Side chain choices for a nanobody against an Acinetobacter DUF1311 protein

The chemical problem at this site on the DUF1311 domain-containing protein from Acinetobacter was that greasy and charged groups lay side by side. Its helices and loops presented leucine, methionine and phenylalanine among lysines and aspartates, and covering such a surface risks stripping water from polar groups without giving them new partners. Every structure and effect on binding described here was computed, and none was tested experimentally.

Target sequence: MKKQTWTLLCLSLFLSTLSYAETTKLTQAQYDQKMAEYTATVNSTKTVLDAKDNPATATEMKTAFCQRMDAYHQIAALSKANIELSTASVMLMVANRYLDQQEKSLTDAGMNESAFCPTAKALNVEDTK

Starting nanobody: EVQLLESGGGEVQPGGSLRLSCAASGFTVGRYTMSWYRQAPGKQREWVSVIIYFDDTGYAESVKGRFTISRDNAKNTLYLQMSSLRAEDTAVYYCAKNKLYSLSVRESGVDYWGQGTLVTVKP

In silico complex, binder last:
């Protein structure tokens, strides 16, 4: 069970995952590992989103945008749930600033992230709340 | 060198239609968020419509349902199809290219502007 508890909801469905105290209360080492993973995801989108001459298609750009948004949603959710851990308040602030800026730009144009980023909905219970 | 050249403006009766074009050079239209703005005489320039760099579109409330933004990547051209035109749509219409990866419809997100094309809807 333990490994399964750990991963349960981490694996197959960890991507479809859950919600228990384990997913919201982390040790410092577990938190640092998650932040490194999500930061690596953000960095992996740079070649598509931040490169001036990269000939990515609209679909590739949308996929990369949604991956980046999802990574920031996860950073915010885990940091908020673990606000007492080292760096969590700074990571929450950075993630929220980025998310707020993007969401404001979309809503100013009458658009909504959840209309075209379905993976953000599947992973993020924070979509709210 | 980036250039944006609008065309298709003119005079039209209320309820009429016009199609504006913005021929772009020096960059690939499909890579950038592109917008239409308009400026009526004596007023501040206002945002009209956007197509963002992954092809989703947005509209100001005043034009929603009447205007359609689109682009043709093979011709490197942005379009604004305007229908059900009203006197308050009279303005100079500007094509705008955003800074790389900006989604903003505020003018601070704009990198380059076109020269504008005049649309006059007669009373």
């Amino acid at each position: 069970m333990k490994k399964q508890t750990w991963t349960l909801l981490c694996l197959s469905l960890f991507l479809s995952t859950l919600s228990y105290a384990e997913t919201t209360k982390l040790t410092q080492a577990q938190y640092d590992q998650k932040m490194a993973e999500y930061t690596a995801t953000v960095n992996s989108t740079k070649t598509v989103l931040d490169a001036k001459d990269n000939p990515a298609t609209a679909t590739e750009m949308k996929t990369a945008f949604c991956q980046r948004m999802d990574a920031y949603h996860q950073i915010a959710a885990l940091s908020k749930a673990n606000i007492e851990l080292s760096t969590a308040s700074v990571m929450l602030m950075v993630a929220n600033r980025y998310l707020d800026q993007q969401e404001k730009s979309l809503t100013d144009a009458g658009m909504n992230e959840s209309a075209f980023c379905p993976t953000a909905k599947a992973l993020n219970v924070e979509d709210t709340k | 060198e980036v250039q944006l050249l609008e065309s298709g403006g003119g005079e039209v009766q209320p309820g009429g239609s016009l199609r504006l074009s913005c021929a772009a050079s020096g960059f690939t239209v499909g890579r950038y968020t592109m917008s239409w703005y308009r400026q009526a005489p004596g007023k501040q320039r206002e945002w009209v419509s956007v197509i963002i760099y992954f092809d989703d579109t947005g509209y100001a409330e005043s034009v929603k349902g009447r205007f359609t933004i689109s682009r043709d990547n093979a011709k490197n051209t942005l379009y604004l199809q305007m229908s059900s035109l009203r006197a308050e749509d009279t303005a100079v219409y500007y094509c705008a290219k955003n800074k790389l990866y900006s989604l903003s419809v505020r003018e601070s997100g704009v990198d380059y502007w076109g020269q504008g094309t005049l649309v006059t809807v007669k009373p």

Numbering runs sequentially along each chain, with no antibody scheme. Each mutant was made from the best design so far, called the parent, and all substitutions were in the binder.

In simulations of the complex, the G30Y mutant was predicted to bind far less favorably than the parent. The CDR1 glycine had only grazed target M61, and with tyrosine there the binder could not be placed reliably. The position may have lacked room for a ring or needed glycine's backbone flexibility.

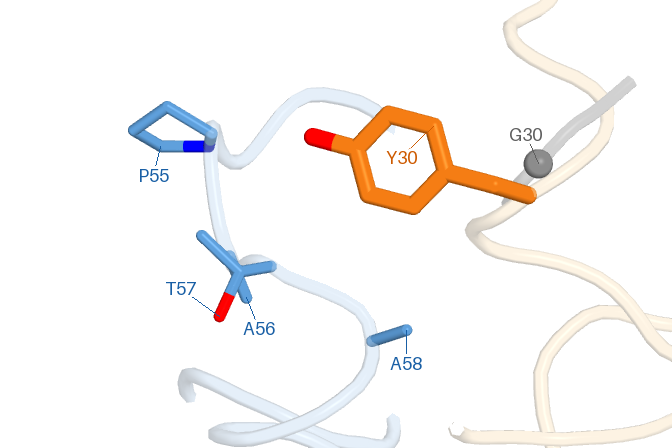
G30Y near target P55, A56, T57 and A58, with the old side chain in gray, the new one in orange and target residues in blue. Only one of the repeated predictions is pictured each time, with dashes for its possible hydrogen bonds; the text follows the consensus of the predictions, so the two can differ.

The thing to know about Y101T with R106G is that the pair was predicted to weaken the interaction. In the parent's CDR3, Y101 lay against target L49 and D50 and hydrogen bonded to their backbone, while R106 formed a salt bridge with target D108, close to the like charge of target K104. The mutant had no dependable binding geometry, and the cost could not be assigned to either substitution.

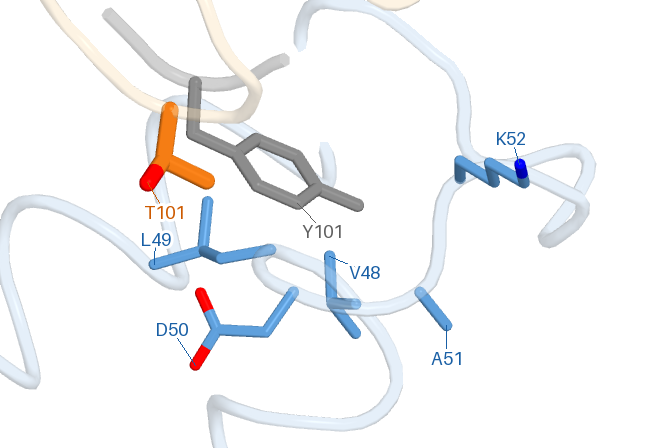
Y101T beside the target stretch from V48 to K52.

Per the model, Y101F with L103E probably impaired recognition severely, and the binder's placement became uncertain. Phenylalanine removed only the hydroxyl at binder position 101, whereas glutamate put a charge where L103 had rested on target F65 and L106. Burying a carboxylate against those hydrophobic residues seemed the likelier problem, though the two changes were not separated.

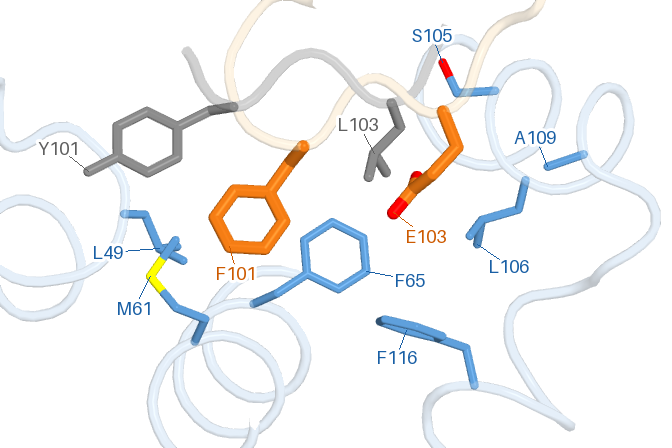
Y101F and L103E with target L49, M61, F65, S105 and L106.

The D56Y mutant was predicted to bind more favorably than the parent in the simulated complex. This CDR2 aspartate had formed a salt bridge with target K62 and touched target F116. Tyrosine kept the F116 contact and both hydrogen bonded to the lysine and packed against it. Lysine has a long hydrocarbon stem beneath its charge, so a ring with a polar tip may have suited it in this setting. This mutant became the parent.

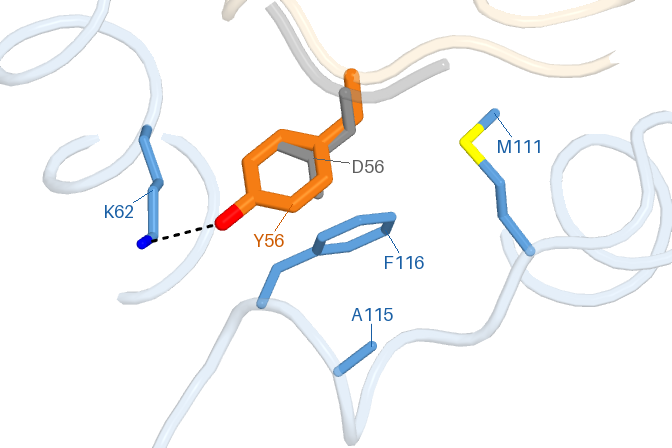
D56Y among target K62, M111, A115 and F116.

What mattered about Y101G with L103I was that together they strengthened the predicted interaction. Glycine gave up the tyrosine's packing on target L49 and D50 and its hydrogen bond to the D50 backbone, leaving only a faint touch on L49. Isoleucine retained target F65 and L106 and added S105. The differently branched side chain may have fitted the helical surface better, or glycine may have let CDR3 relax. Neither could be credited alone, but the tyrosine was evidently dispensable here, and both substitutions were carried forward.

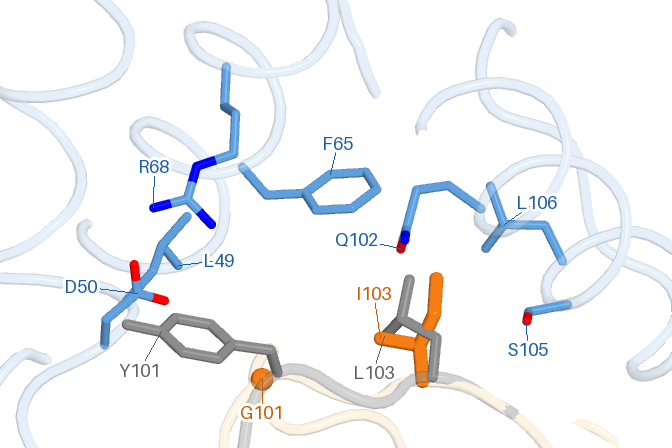
Y101G and L103I with target L49, D50, F65, S105 and L106.

According to the model, I52L probably enhanced recognition of the target. This CDR2 residue leaned on target M111 both before and after, so the contacts did not explain the gain. Moving the branch point away from the backbone may have given a more comfortable fit against the methionine. L52 joined Y56, G101 and I103 in the parent.

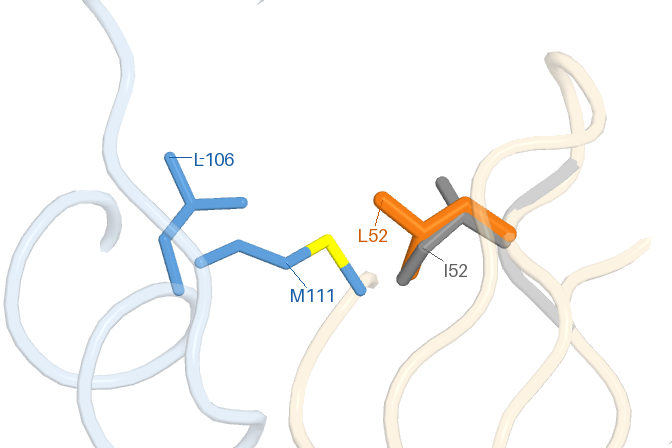
I52L next to target L106 and M111.

In simulations, the I103Q mutant was predicted to bind less favorably than the parent. Glutamine still touched target F65 and gained a hydrogen bond to target Q102, but it lost the isoleucine's packing on target S105 and L106. An amide must shed water to enter an interface, and the new bond apparently did not repay that cost and the lost packing. Isoleucine stayed.

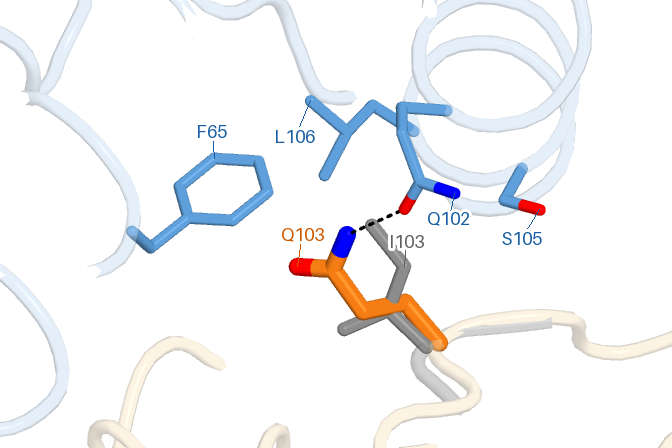
I103Q with target F65, Q102, S105 and L106.

The point about Y56D is that it left the predicted interaction about where it was. Aspartate restored the salt bridge to target K62 and kept contact with target F116, while binder L100 lost its contact with target A51. This sat oddly with the earlier gain from D56Y, but in the current parent the tyrosine packed on K62 without hydrogen bonding to it. Its advantage may therefore have depended on the surrounding sequence. The parent kept Y56.

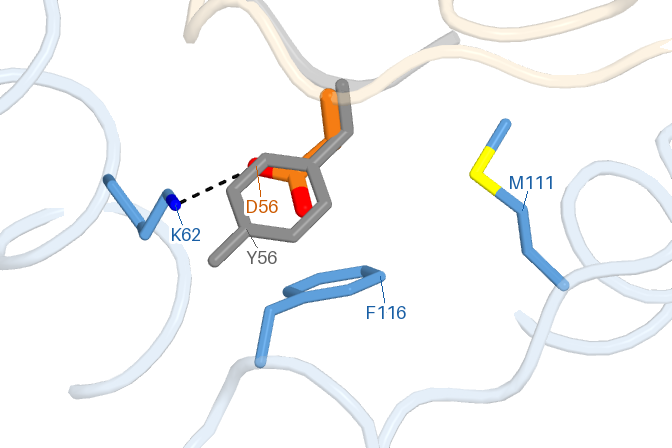
Y56D beside target K62, M111 and F116.

By the model's estimate, Y53I with F54E probably damaged recognition badly. In the parent's CDR2, Y53 covered target L49 and M61, and F54 nestled among target M61, K62, F65 and F116. No trustworthy arrangement emerged for the mutant. Removing both rings while bringing a charge into a largely nonpolar patch was a plausible cause, with each substitution's share unknown.

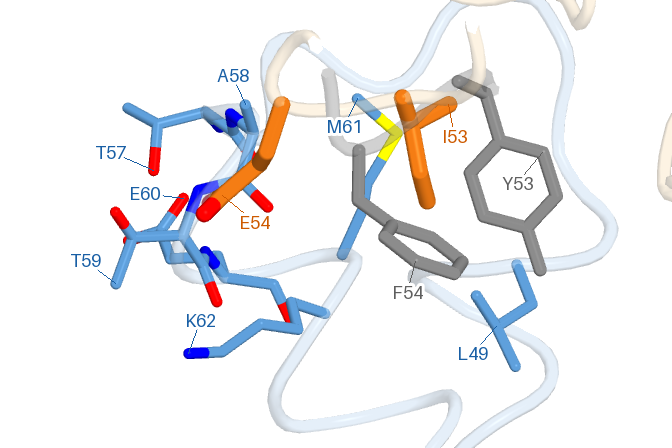
Y53I and F54E laid onto the parent's pose, near target L49, A58, M61 and K62.

When the complex was simulated with F54L, predicted binding was far less favorable than for the parent. Leucine preserved hydrophobicity at the position facing target M61, K62, F65 and F116, yet the binder no longer settled into a convincing orientation. This single change suggested that the patch needed the reach and flat face of a ring, which can pack closely with methionine and other aromatics.

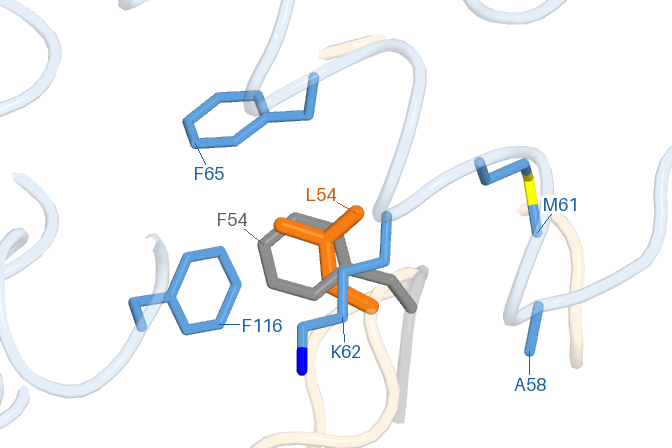
F54L surrounded by target A58, M61, K62, F65 and F116.

The thing to note about Y53F with S104E is that the pair weakened the modeled interaction. Phenylalanine kept the packing on target L49 and M61. In CDR3, S104 had brushed target S105, and glutamate only skimmed target Q101 and S105. Binder W47 and I103 even gained contacts, with target D108 and Q102 respectively, so the contacts offered no clear explanation. Either the missing hydroxyl or the added charge could have been responsible.

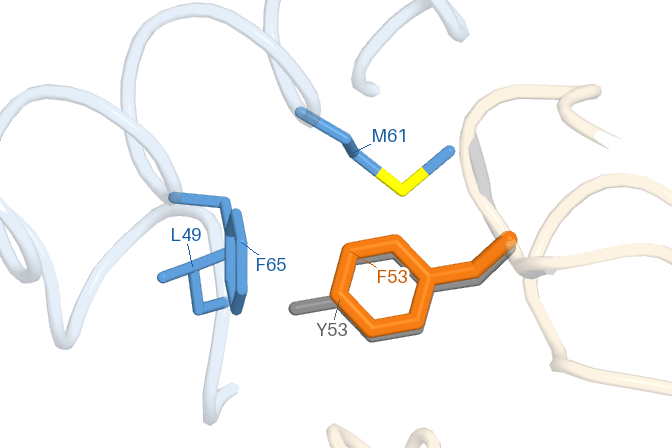
Y53F with target L49, M61 and F65.

Per the model, G30V with L100Y probably impaired recognition by a wide margin. Valine made no lasting contact with the target. In CDR3, tyrosine kept the leucine's packing on target D50, A51 and K52, added L49, and hydrogen bonded to target N54 and the backbone of V48 and A51. Meanwhile, binder R31 lost its bonds to the backbone of those same residues, V48 and A51, along with its packing on target M61. The tyrosine may have displaced the arginine, or replacing G30 may have distorted CDR1, which would also fit G30Y.

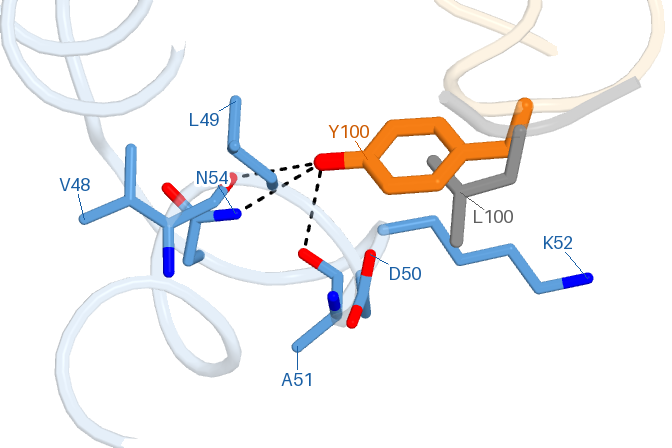
L100Y alongside target V48, L49, D50, A51, K52 and N54.

In the simulated complex, the G109A mutant was expected to bind about as favorably as the parent. Neither residue at this CDR3 position made sustained contact with the target, so the extra methyl group presumably had little to gain or disturb. Glycine was retained.

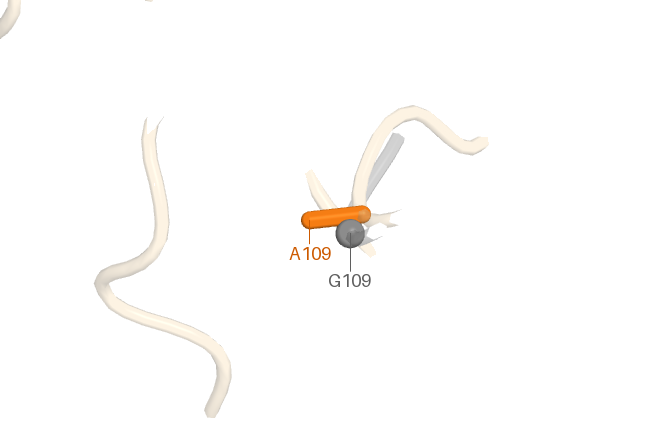
G109A, with no target residue close enough to be drawn.

What to know about F54V is that it was predicted to weaken the interaction greatly. The parent's ring had spanned target M61, K62, F65 and F116, and with valine no reliable complex was found. Valine is shorter than leucine and likewise lacks a ring, so the result supported the inference that hydrophobicity alone was insufficient here.

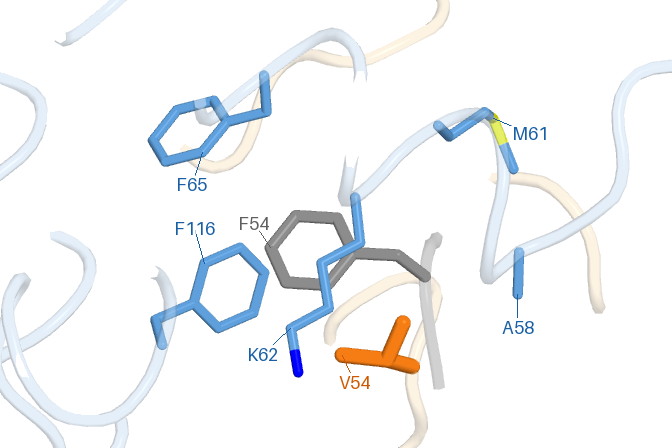
F54V among target A58, M61, K62, F65 and F116.

Going by the model, Y53H probably impaired recognition. Histidine held on to target M61 but lost the tyrosine's contact with target L49. The smaller, more polar ring seemed less able to bridge these hydrophobic side chains, and tyrosine stayed.

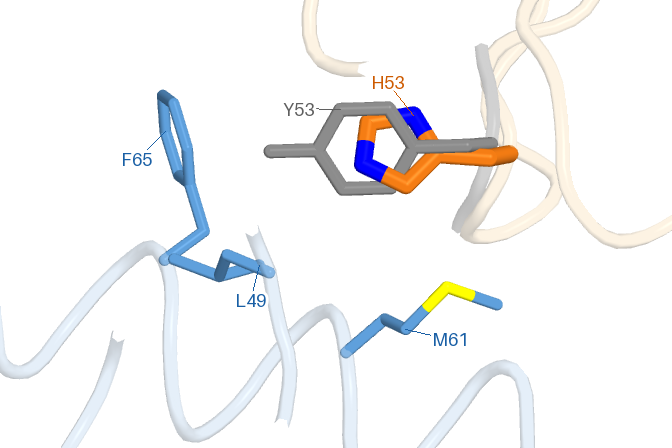
Y53H near target L49, M61 and F65.

Simulations predicted that the Y53L and F54D double mutant would bind far less favorably than the parent. The rings that had covered target L49, M61, K62, F65 and F116 were gone, and the binder's position was left unresolved. A short, charged aspartate was probably a poor match for that surface. Since uncharged replacements of binder F54 had also fared very badly, losing that ring might have been enough.

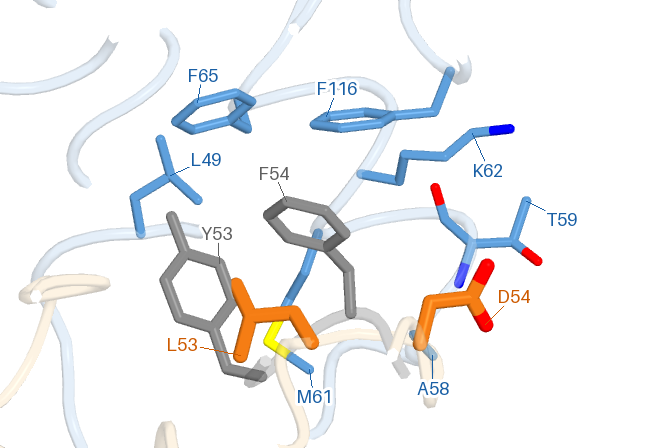
Y53L and F54D laid onto the parent's pose, with target L49, M61, K62, F65 and F116.

The point about R31V is that it weakened the computed interaction. The CDR1 arginine had hydrogen bonded to the backbone of target V48, L49 and A51 and lain against target M61, whereas valine touched only target N54. Arginine can offer hydrogen bonds to backbone carbonyls from the end of a long side chain, and valine's inability to do so probably explained the loss. The parent kept R31.

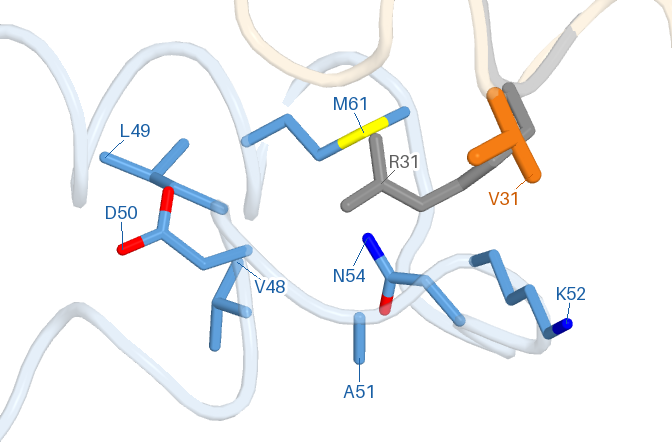
R31V with target V48, L49, A51, N54 and M61.

The best design overall carried I52L, D56Y, Y101G and L103I. It was predicted to bind far better than the starting nanobody, and its interface was modeled with confidence.

Final nanobody: EVQLLESGGGEVQPGGSLRLSCAASGFTVGRYTMSWYRQAPGKQREWVSVILYFDYTGYAESVKGRFTISRDNAKNTLYLQMSSLRAEDTAVYYCAKNKLGSISVRESGVDYWGQGTLVTVKP

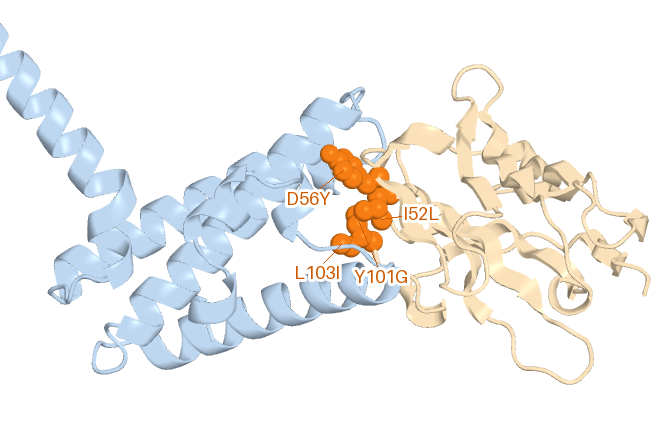
The whole final complex, with the target in pale blue, the binder in pale orange and the side chains that differ from the start as orange spheres.

For this target, the predictions favored a binder with an aromatic center in CDR2. The clearest preference was for F54 against target M61, K62, F65 and F116, with binder Y53 bridging target L49 and M61. Leucine was preferred to isoleucine at binder position 52, against target M111. Position 56 was more forgiving, accepting tyrosine or aspartate beside target K62 in the final background.

Around that center, the favored binder had a long hydrogen bond donor, R31, reaching the target backbone, and a branched nonpolar residue, I103, on target F65, S105 and L106, accompanied by glycine at binder position 101. It also kept L100 on the target's D50 to K52 loop, framework W47 on target A109, D55 on target A58, and V105 and R106 at target D108, although none of these was varied alone.

The predictions argued against aliphatic or acidic replacements for binder F54, histidine at 53, polar or charged residues at 103, and bulk in place of G30. They also favored preserving R31's backbone hydrogen bonds over adding new contacts at their expense.